# Fitting a nanobody to an OmpR/PhoB-type DNA-binding domain

A helical surface that mixes leucine, valine and methionine with glutamates poses a chemical problem: a binder must cover greasy side chains without stranding nearby charges away from water. Such was the site on this target, an OmpR/PhoB-type DNA-binding domain containing protein.

Target sequence: MNSLEKLGLEVCAYTLLGSRTQAASLMALLNANGRIVGWETVAQAKAWKMETVTDVPQNAAKVRVCLLRESMADVGIGGLIQTHEGIGYSLPEPGRTSVIERLMEELS

Starting nanobody (VHH): QVKLEESGGGSVQTGGSLRLTCAASGRISSRSIMGWFRQAPGKEREFVSGISYGGDFTGYADSVKGRFTISRDNAKNTVDLQMNSLKPEDTAIYYCAALLFKLSGTKYTMPDYWGQGTQVTVSS

Co-folded model of the target and the binder:
């Protein structure tokens, strides 16, 4: 995906999830293409206009992912984020493709 | 169909400023993403900046952050790129682009529309 397509999907994620923070966290997982995203990266994921200068404790990622999982479940794409204890989180295939398809539906 | 037309390109010295405007004609969805790409000679086309319809979401390439500002005027159906503190490495053809999300049959498509490009030249 080019950067304009990534921007478009983030807008879709915000529209669907109702949270700039959750949209940013989801995009970090989507852009990793199924690879593990470190907990610090998930905790520091930012929307385009949000500042990220604050040190982030490890439990901040757990809270962000918990809320993201709940919001994703509410819109029919729950249960797709994997926890890698002590390391981070991933959104592997086929779940990654399912999330992208759901985001694109939001604009129809 | 959407038609995109760029204007405001030209030549400027290092440290100067230019303002590019992209005028869209035709129907533009309130869910469209518009932005700017550039292509220097011998290089691949690269993302510069993008903006959502409402203006709440903007993106910038790292190389232009703090120097370029994207804005959108939906009443005029235009997207502007204010380019400050220009450097010789900003020399390129600048293209306006639009992503219009639409359903085609039972499958989604994300068609891209492109302008013809406008030359920006930054001299030493």

The structures and binding effects described here may be believable, but all were computed and none was measured. Each design was built from the best so far, called the reference, and compared with it. Numbering is sequential along each chain, with no antibody scheme.

## Design 1: R31W

R31W left predicted affinity about the same. A positive charge in the binder's CDR1 loop became a large aromatic ring, but neither this design nor the start could be placed reliably on the target. The start remained the reference.

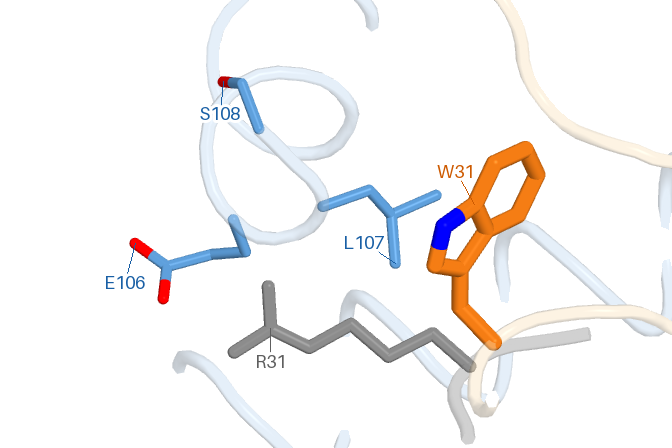
R31W near target Glu106, Leu107 and Ser108, with the old side chain gray, the new one orange and target residues blue. The close-ups each come from a single predicted structure, whose polar contacts are dashed; only those that persist from model to model count as bonds in the text.

## Design 2: F57Y + Y108R

With F57Y + Y108R, the modelled interaction got weaker. CDR2 gained a hydroxyl and CDR3 traded a ring for a charge, but without a dependable pose neither could be blamed.

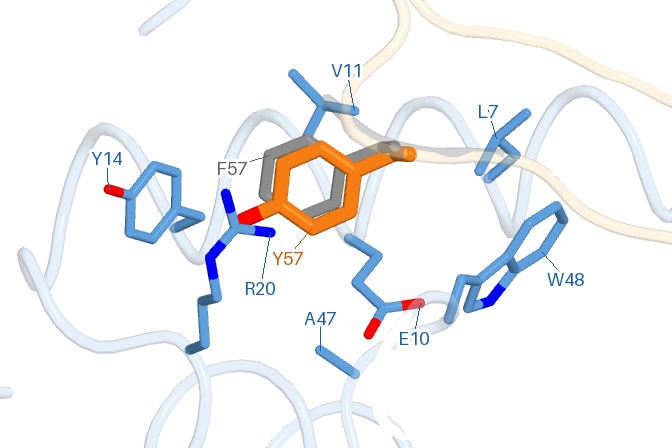
F57Y with target residues including Glu10, Val11, Tyr14 and Arg20.

## Design 3: F57V

F57V decreased predicted affinity. The binding geometry stayed uncertain, although this single substitution suggested that phenylalanine's broad ring offered something the smaller valine could not.

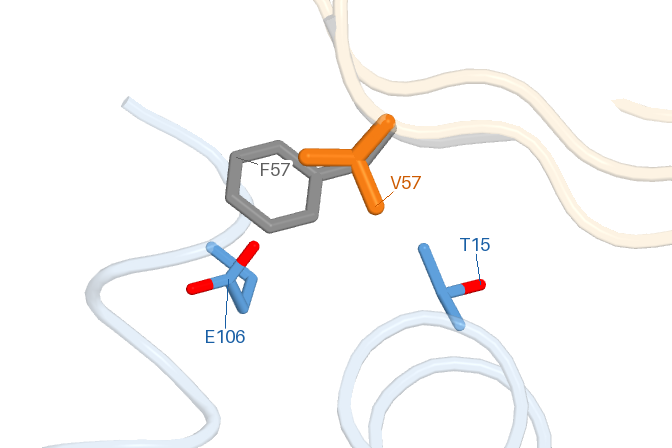
F57V near target Thr15 and Glu106, with the old binder superimposed on the new pose.

## Design 4: D56L + F57I

D56L + F57I weakened the modelled interaction. Branched hydrocarbons replaced an acid and a ring in CDR2, and no trustworthy contacts emerged to explain the loss.

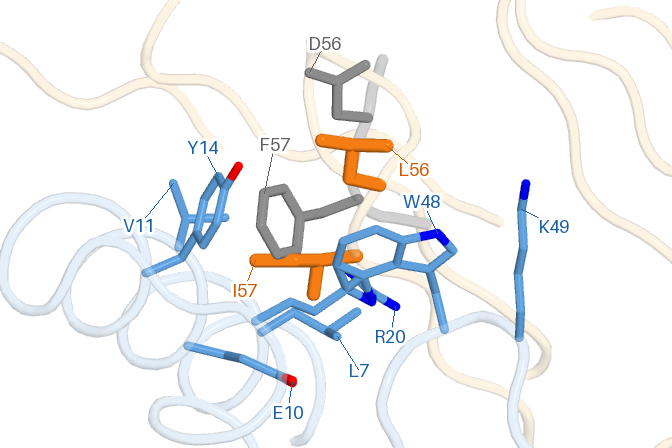
D56L + F57I with target residues including Val11, Tyr14 and Arg20.

## Design 5: D56T + F57H

Predicted affinity fell with D56T + F57H. Polar replacements at these two binder positions also left the pose unresolved.

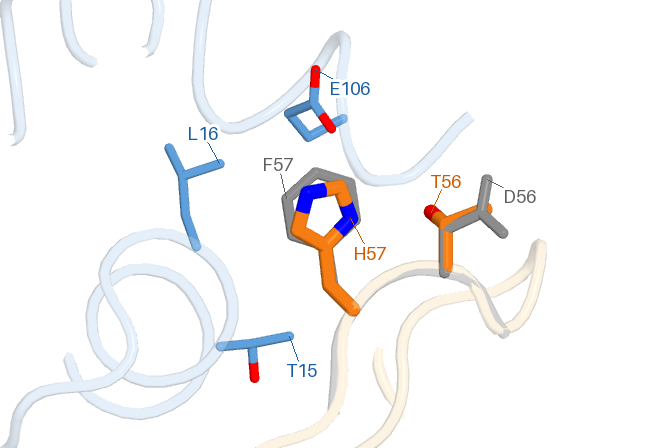
D56T + F57H near target Thr15, Leu16 and Glu106, with the old binder overlaid on the new pose.

## Design 6: I33K + Y108I

I33K + Y108I gave a weaker modelled interaction. CDR1 gained a charge and CDR3 lost a ring, with placement still too uncertain to show which mattered. No substitution had yet been kept.

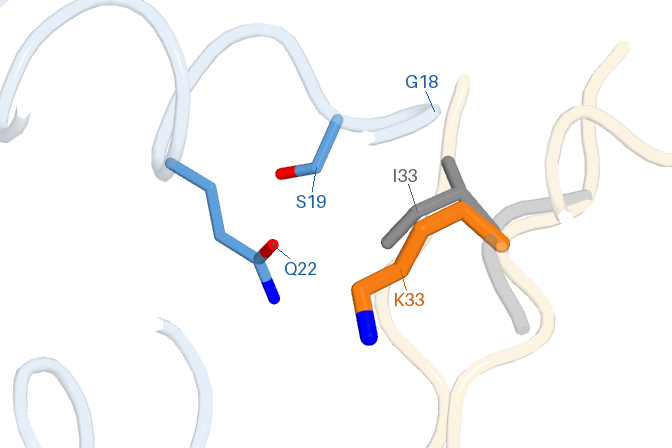
I33K near target Gly18, Ser19 and Gln22, with the old binder aligned to the new pose.

## Design 7: G50L

G50L increased predicted affinity. The nanobody now took a defined pose, with Leu50 of CDR2 resting against target Leu7. Glycine has no side chain, so leucine probably supplied missing nonpolar surface that shielded its partner from water. This design became the reference.

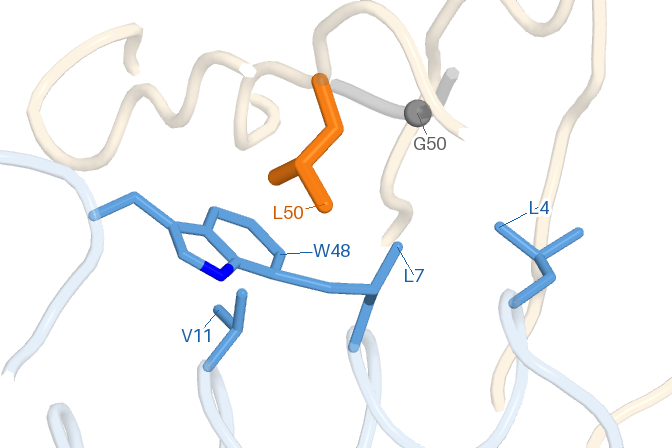
G50L with target Leu4, Leu7, Val11 and Trp48.

## Design 8: I28T + G59K

The modelled interaction got much stronger with I28T + G59K. Binder Gly59 had only grazed target Trp48, whereas Lys59 lay against target Leu7 and formed a salt bridge with target Glu10. Lysine suits such a boundary because its hydrocarbon stem can cover a greasy neighbor while its tip pairs with an acid. Binder Phe101 also gained contact with target Ser108.

Binder position 28 made no lasting contact before or after, so G59K was the likelier cause, though it was never tested alone. Both substitutions were carried forward.

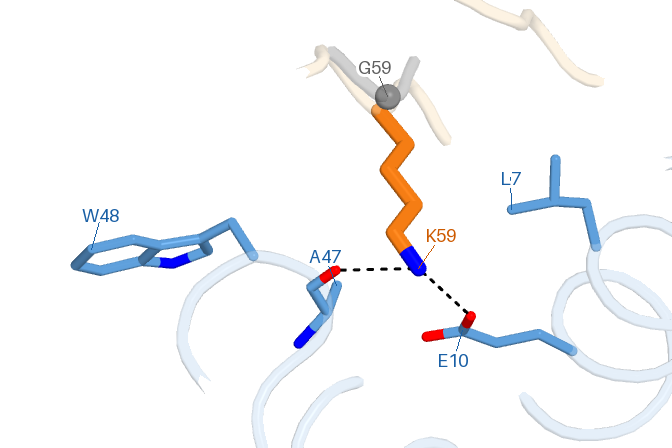
G59K with target Leu7, Glu10, Ala47 and Trp48.

## Design 9: I33V + D112E

Predicted affinity rose with I33V + D112E. Binder Asp112 had scarcely reached target Asn2 and Leu4. Glu112, one carbon longer, hydrogen-bonded to the first and packed against the second, and binder Ala97 also settled against that leucine.

There were apparent costs. Glu112 sat near the like charge of target Glu5, binder Val33 kept isoleucine's contact with target Val11 but not Gly8, and binder Arg31 lost a hydrogen bond to the backbone of target Ser108. The extra reach plausibly outweighed these, although the substitutions were not separated. Both entered the reference.

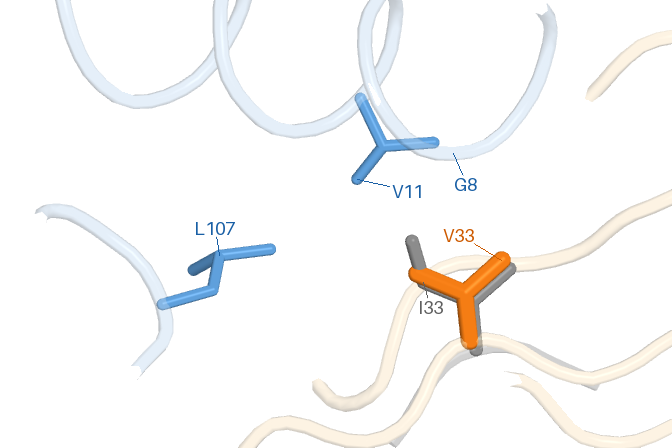
I33V with target Gly8, Val11 and Leu107.

## Design 10: S52N + D56N

S52N + D56N made the modelled interaction weaker. Binder Ser52 had brushed target Val11, and Asn52 added only a glancing contact with target Tyr14. Binder Asn56 kept the backbone hydrogen bond to target Arg20 but exchanged aspartate's packing against Tyr14 for a hydrogen bond. Binder Ala97 also lost contact with target Leu4. The new bond may not have repaid the lost packing, and the pair was dropped.

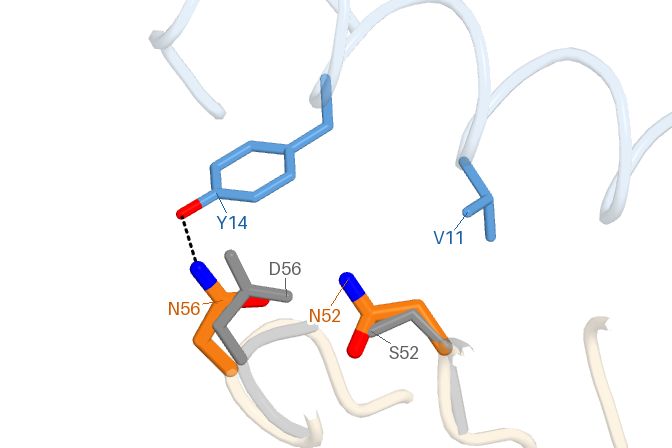
S52N + D56N with target Val11 and Tyr14.

## Design 11: S52N + K102V

Predicted affinity held roughly steady with S52N + K102V. Binder Asn52 again skimmed target Val11 and Tyr14, while Val102, like the lysine before it, hardly met target Ser108. Binder Asp56 gained a hydrogen bond to Tyr14 without evident benefit, perhaps because it merely replaced bonds to water. The reference stood.

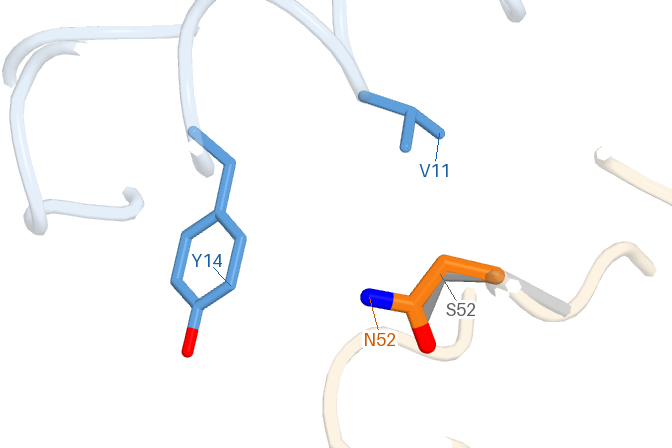
S52N beside target Val11 and Tyr14.

## Design 12: L50F

L50F lowered predicted affinity. Binder Phe50 reached target Val11 as well as Leu7, but binder Lys59 no longer lay against Leu7. The larger ring apparently gained its contact at a neighbor's expense, so leucine stayed.

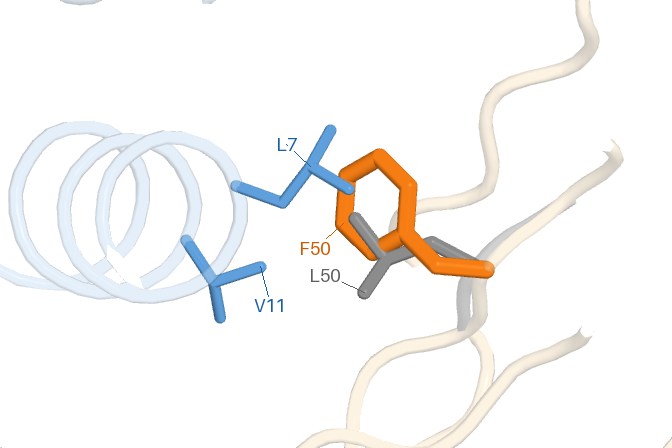
L50F with target Leu7 and Val11.

## Design 13: S52N + T109K

The modelled interaction weakened with S52N + T109K. Binder Asn52 made the same faint contacts as in earlier designs, and Lys109, like threonine, only brushed target Met104. Binder Asp56 gained its hydrogen bond to target Tyr14, while binder Ala97 parted from target Leu4. These small shifts did not clearly explain the decline, and neither substitution was kept.

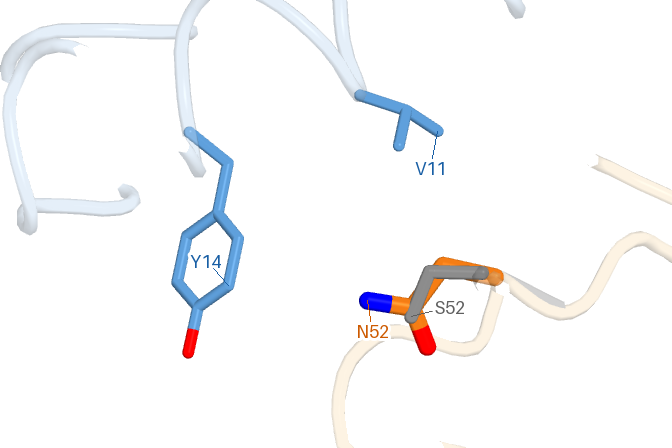
S52N with target Val11 and Tyr14.

## Design 14: S32E

S32E made no clear difference to predicted affinity. Neither serine nor glutamate engaged the target consistently. Nearby, binder Ser30 gained contact with target Ser108, and the backbones of binder Arg31 and target Leu107 formed a hydrogen bond, but the reference was not displaced.

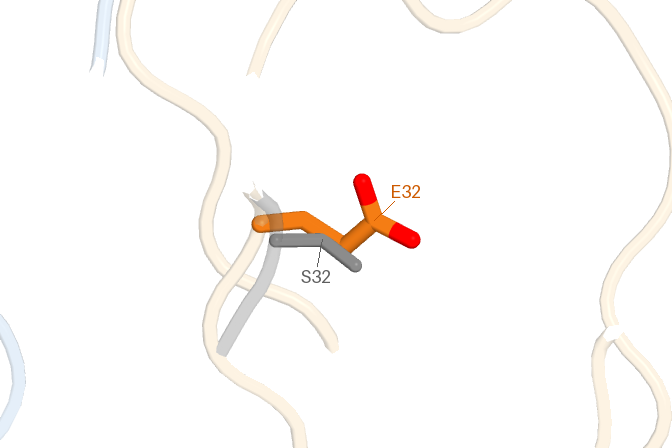
S32E, with no target residue close enough to draw.

## Design 15: P111K

With P111K, the modelled interaction was essentially unchanged. Neither residue held a target contact, and although binder Met110 lost its packing against target Leu9, that loss seemed tolerable. Proline was retained.

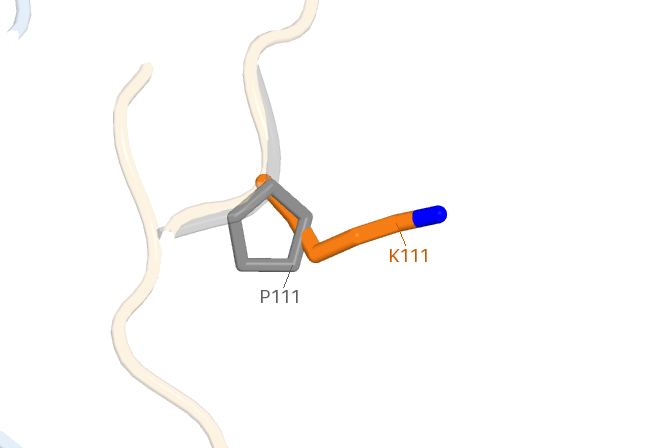
P111K, with no target residue within drawing range.

## Design 16: L50Y

Predicted affinity decreased sharply with L50Y. Binder Leu50 had nestled against target Leu7, but tyrosine left no reliable pose and was discarded. Given the phenylalanine result, a ring was probably too bulky here, and burying a hydroxyl may have added a further penalty.

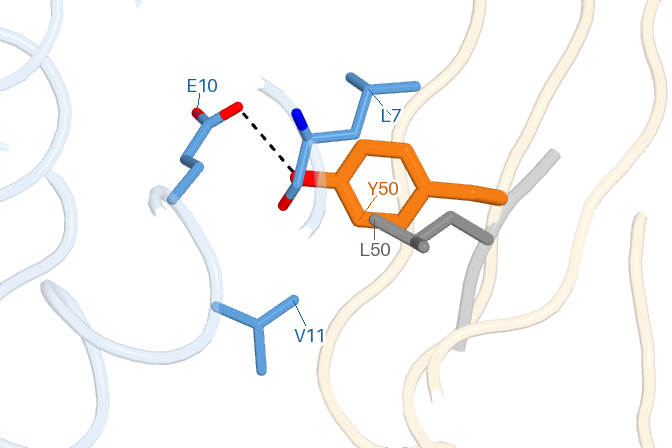
L50Y with target Leu7, Glu10 and Val11.

## Design 17: S32E + D56N

S32E + D56N left the modelled interaction about as strong as before. Binder Glu32 found no steady partner, while Asn56 only grazed target Tyr14 and lacked the backbone hydrogen bond to target Arg20. Binder Ala97 lost target Leu4 here too, which cautioned against blaming that contact alone for designs 10 and 13. Why these losses were tolerated was unclear, and the reference stayed.

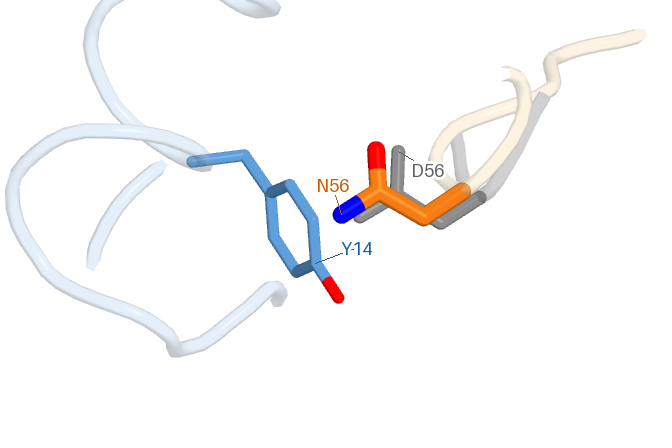
D56N beside target Tyr14.

## Design 18: K59R + A97D

K59R + A97D made the modelled interaction much weaker. In the reference, binder Lys59 had engaged target Leu7 and Glu10, and binder Ala97 had touched target Leu4. Now the nanobody could not be placed with confidence. Arginine preserved the positive charge, so forcing aspartate against a leucine seemed the likelier problem, but neither substitution was isolated. Both were rejected.

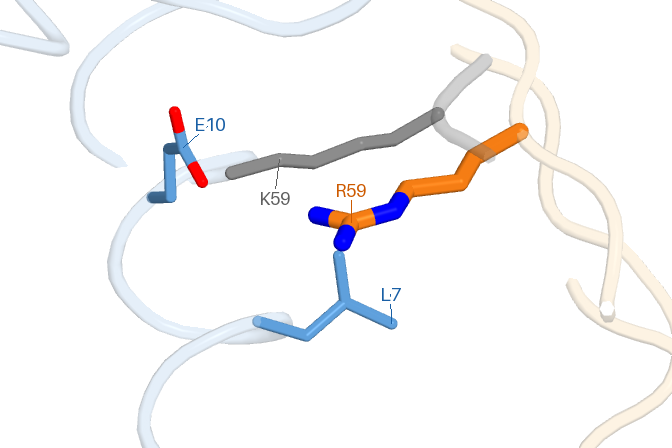
K59R with target Leu7 and Glu10.

## The overall best: I28T + I33V + G50L + G59K + D112E

Design 9 finished as the best, with a confidently modelled interface and far higher predicted affinity than the start.

Final sequence: QVKLEESGGGSVQTGGSLRLTCAASGRTSSRSVMGWFRQAPGKEREFVSLISYGGDFTKYADSVKGRFTISRDNAKNTVDLQMNSLKPEDTAIYYCAALLFKLSGTKYTMPEYWGQGTQVTVSS

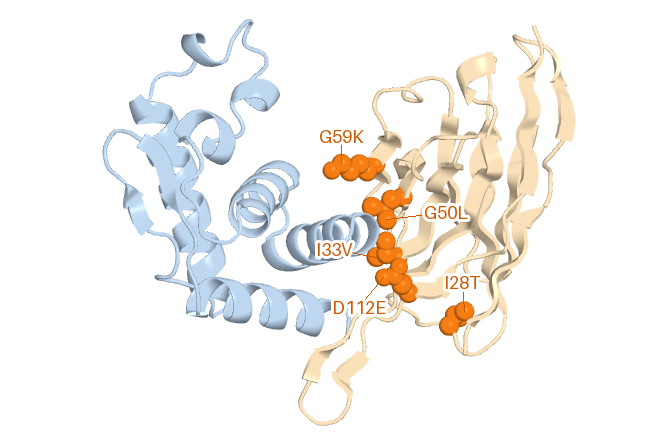
The whole final complex, with the target pale blue, the binder pale orange and side chains that differ from the start as orange spheres.

## What this target wanted from a binder

The predictions favored broad nonpolar cover for the target's helices. Target Leu4 was surrounded by binder Phe37, Ala97, Leu99 and Trp114, target Leu7 by binder Phe47, Leu50 and Lys59, and target Val11 by binder Val33 and Phe57. In CDR3, Phe101, Tyr108 and Met110 extended that cover toward target Met104, Leu107 and Ser108.

Size mattered at binder position 50, where leucine outperformed glycine and both aromatics tried. At position 57, every replacement of phenylalanine fared worse, though only valine was tested alone and all preceded a reliable pose. The favored polar residues were long enough to pack as well as bond: binder Lys59 paired with target Glu10, and binder Glu112 with target Asn2.

The predictions argued against rings at binder position 50 and, less certainly, an acid at 97. Designs altering the loosely engaged binder positions 32, 52, 102, 109 and 111 brought no gain in predicted affinity, even when new hydrogen bonds appeared.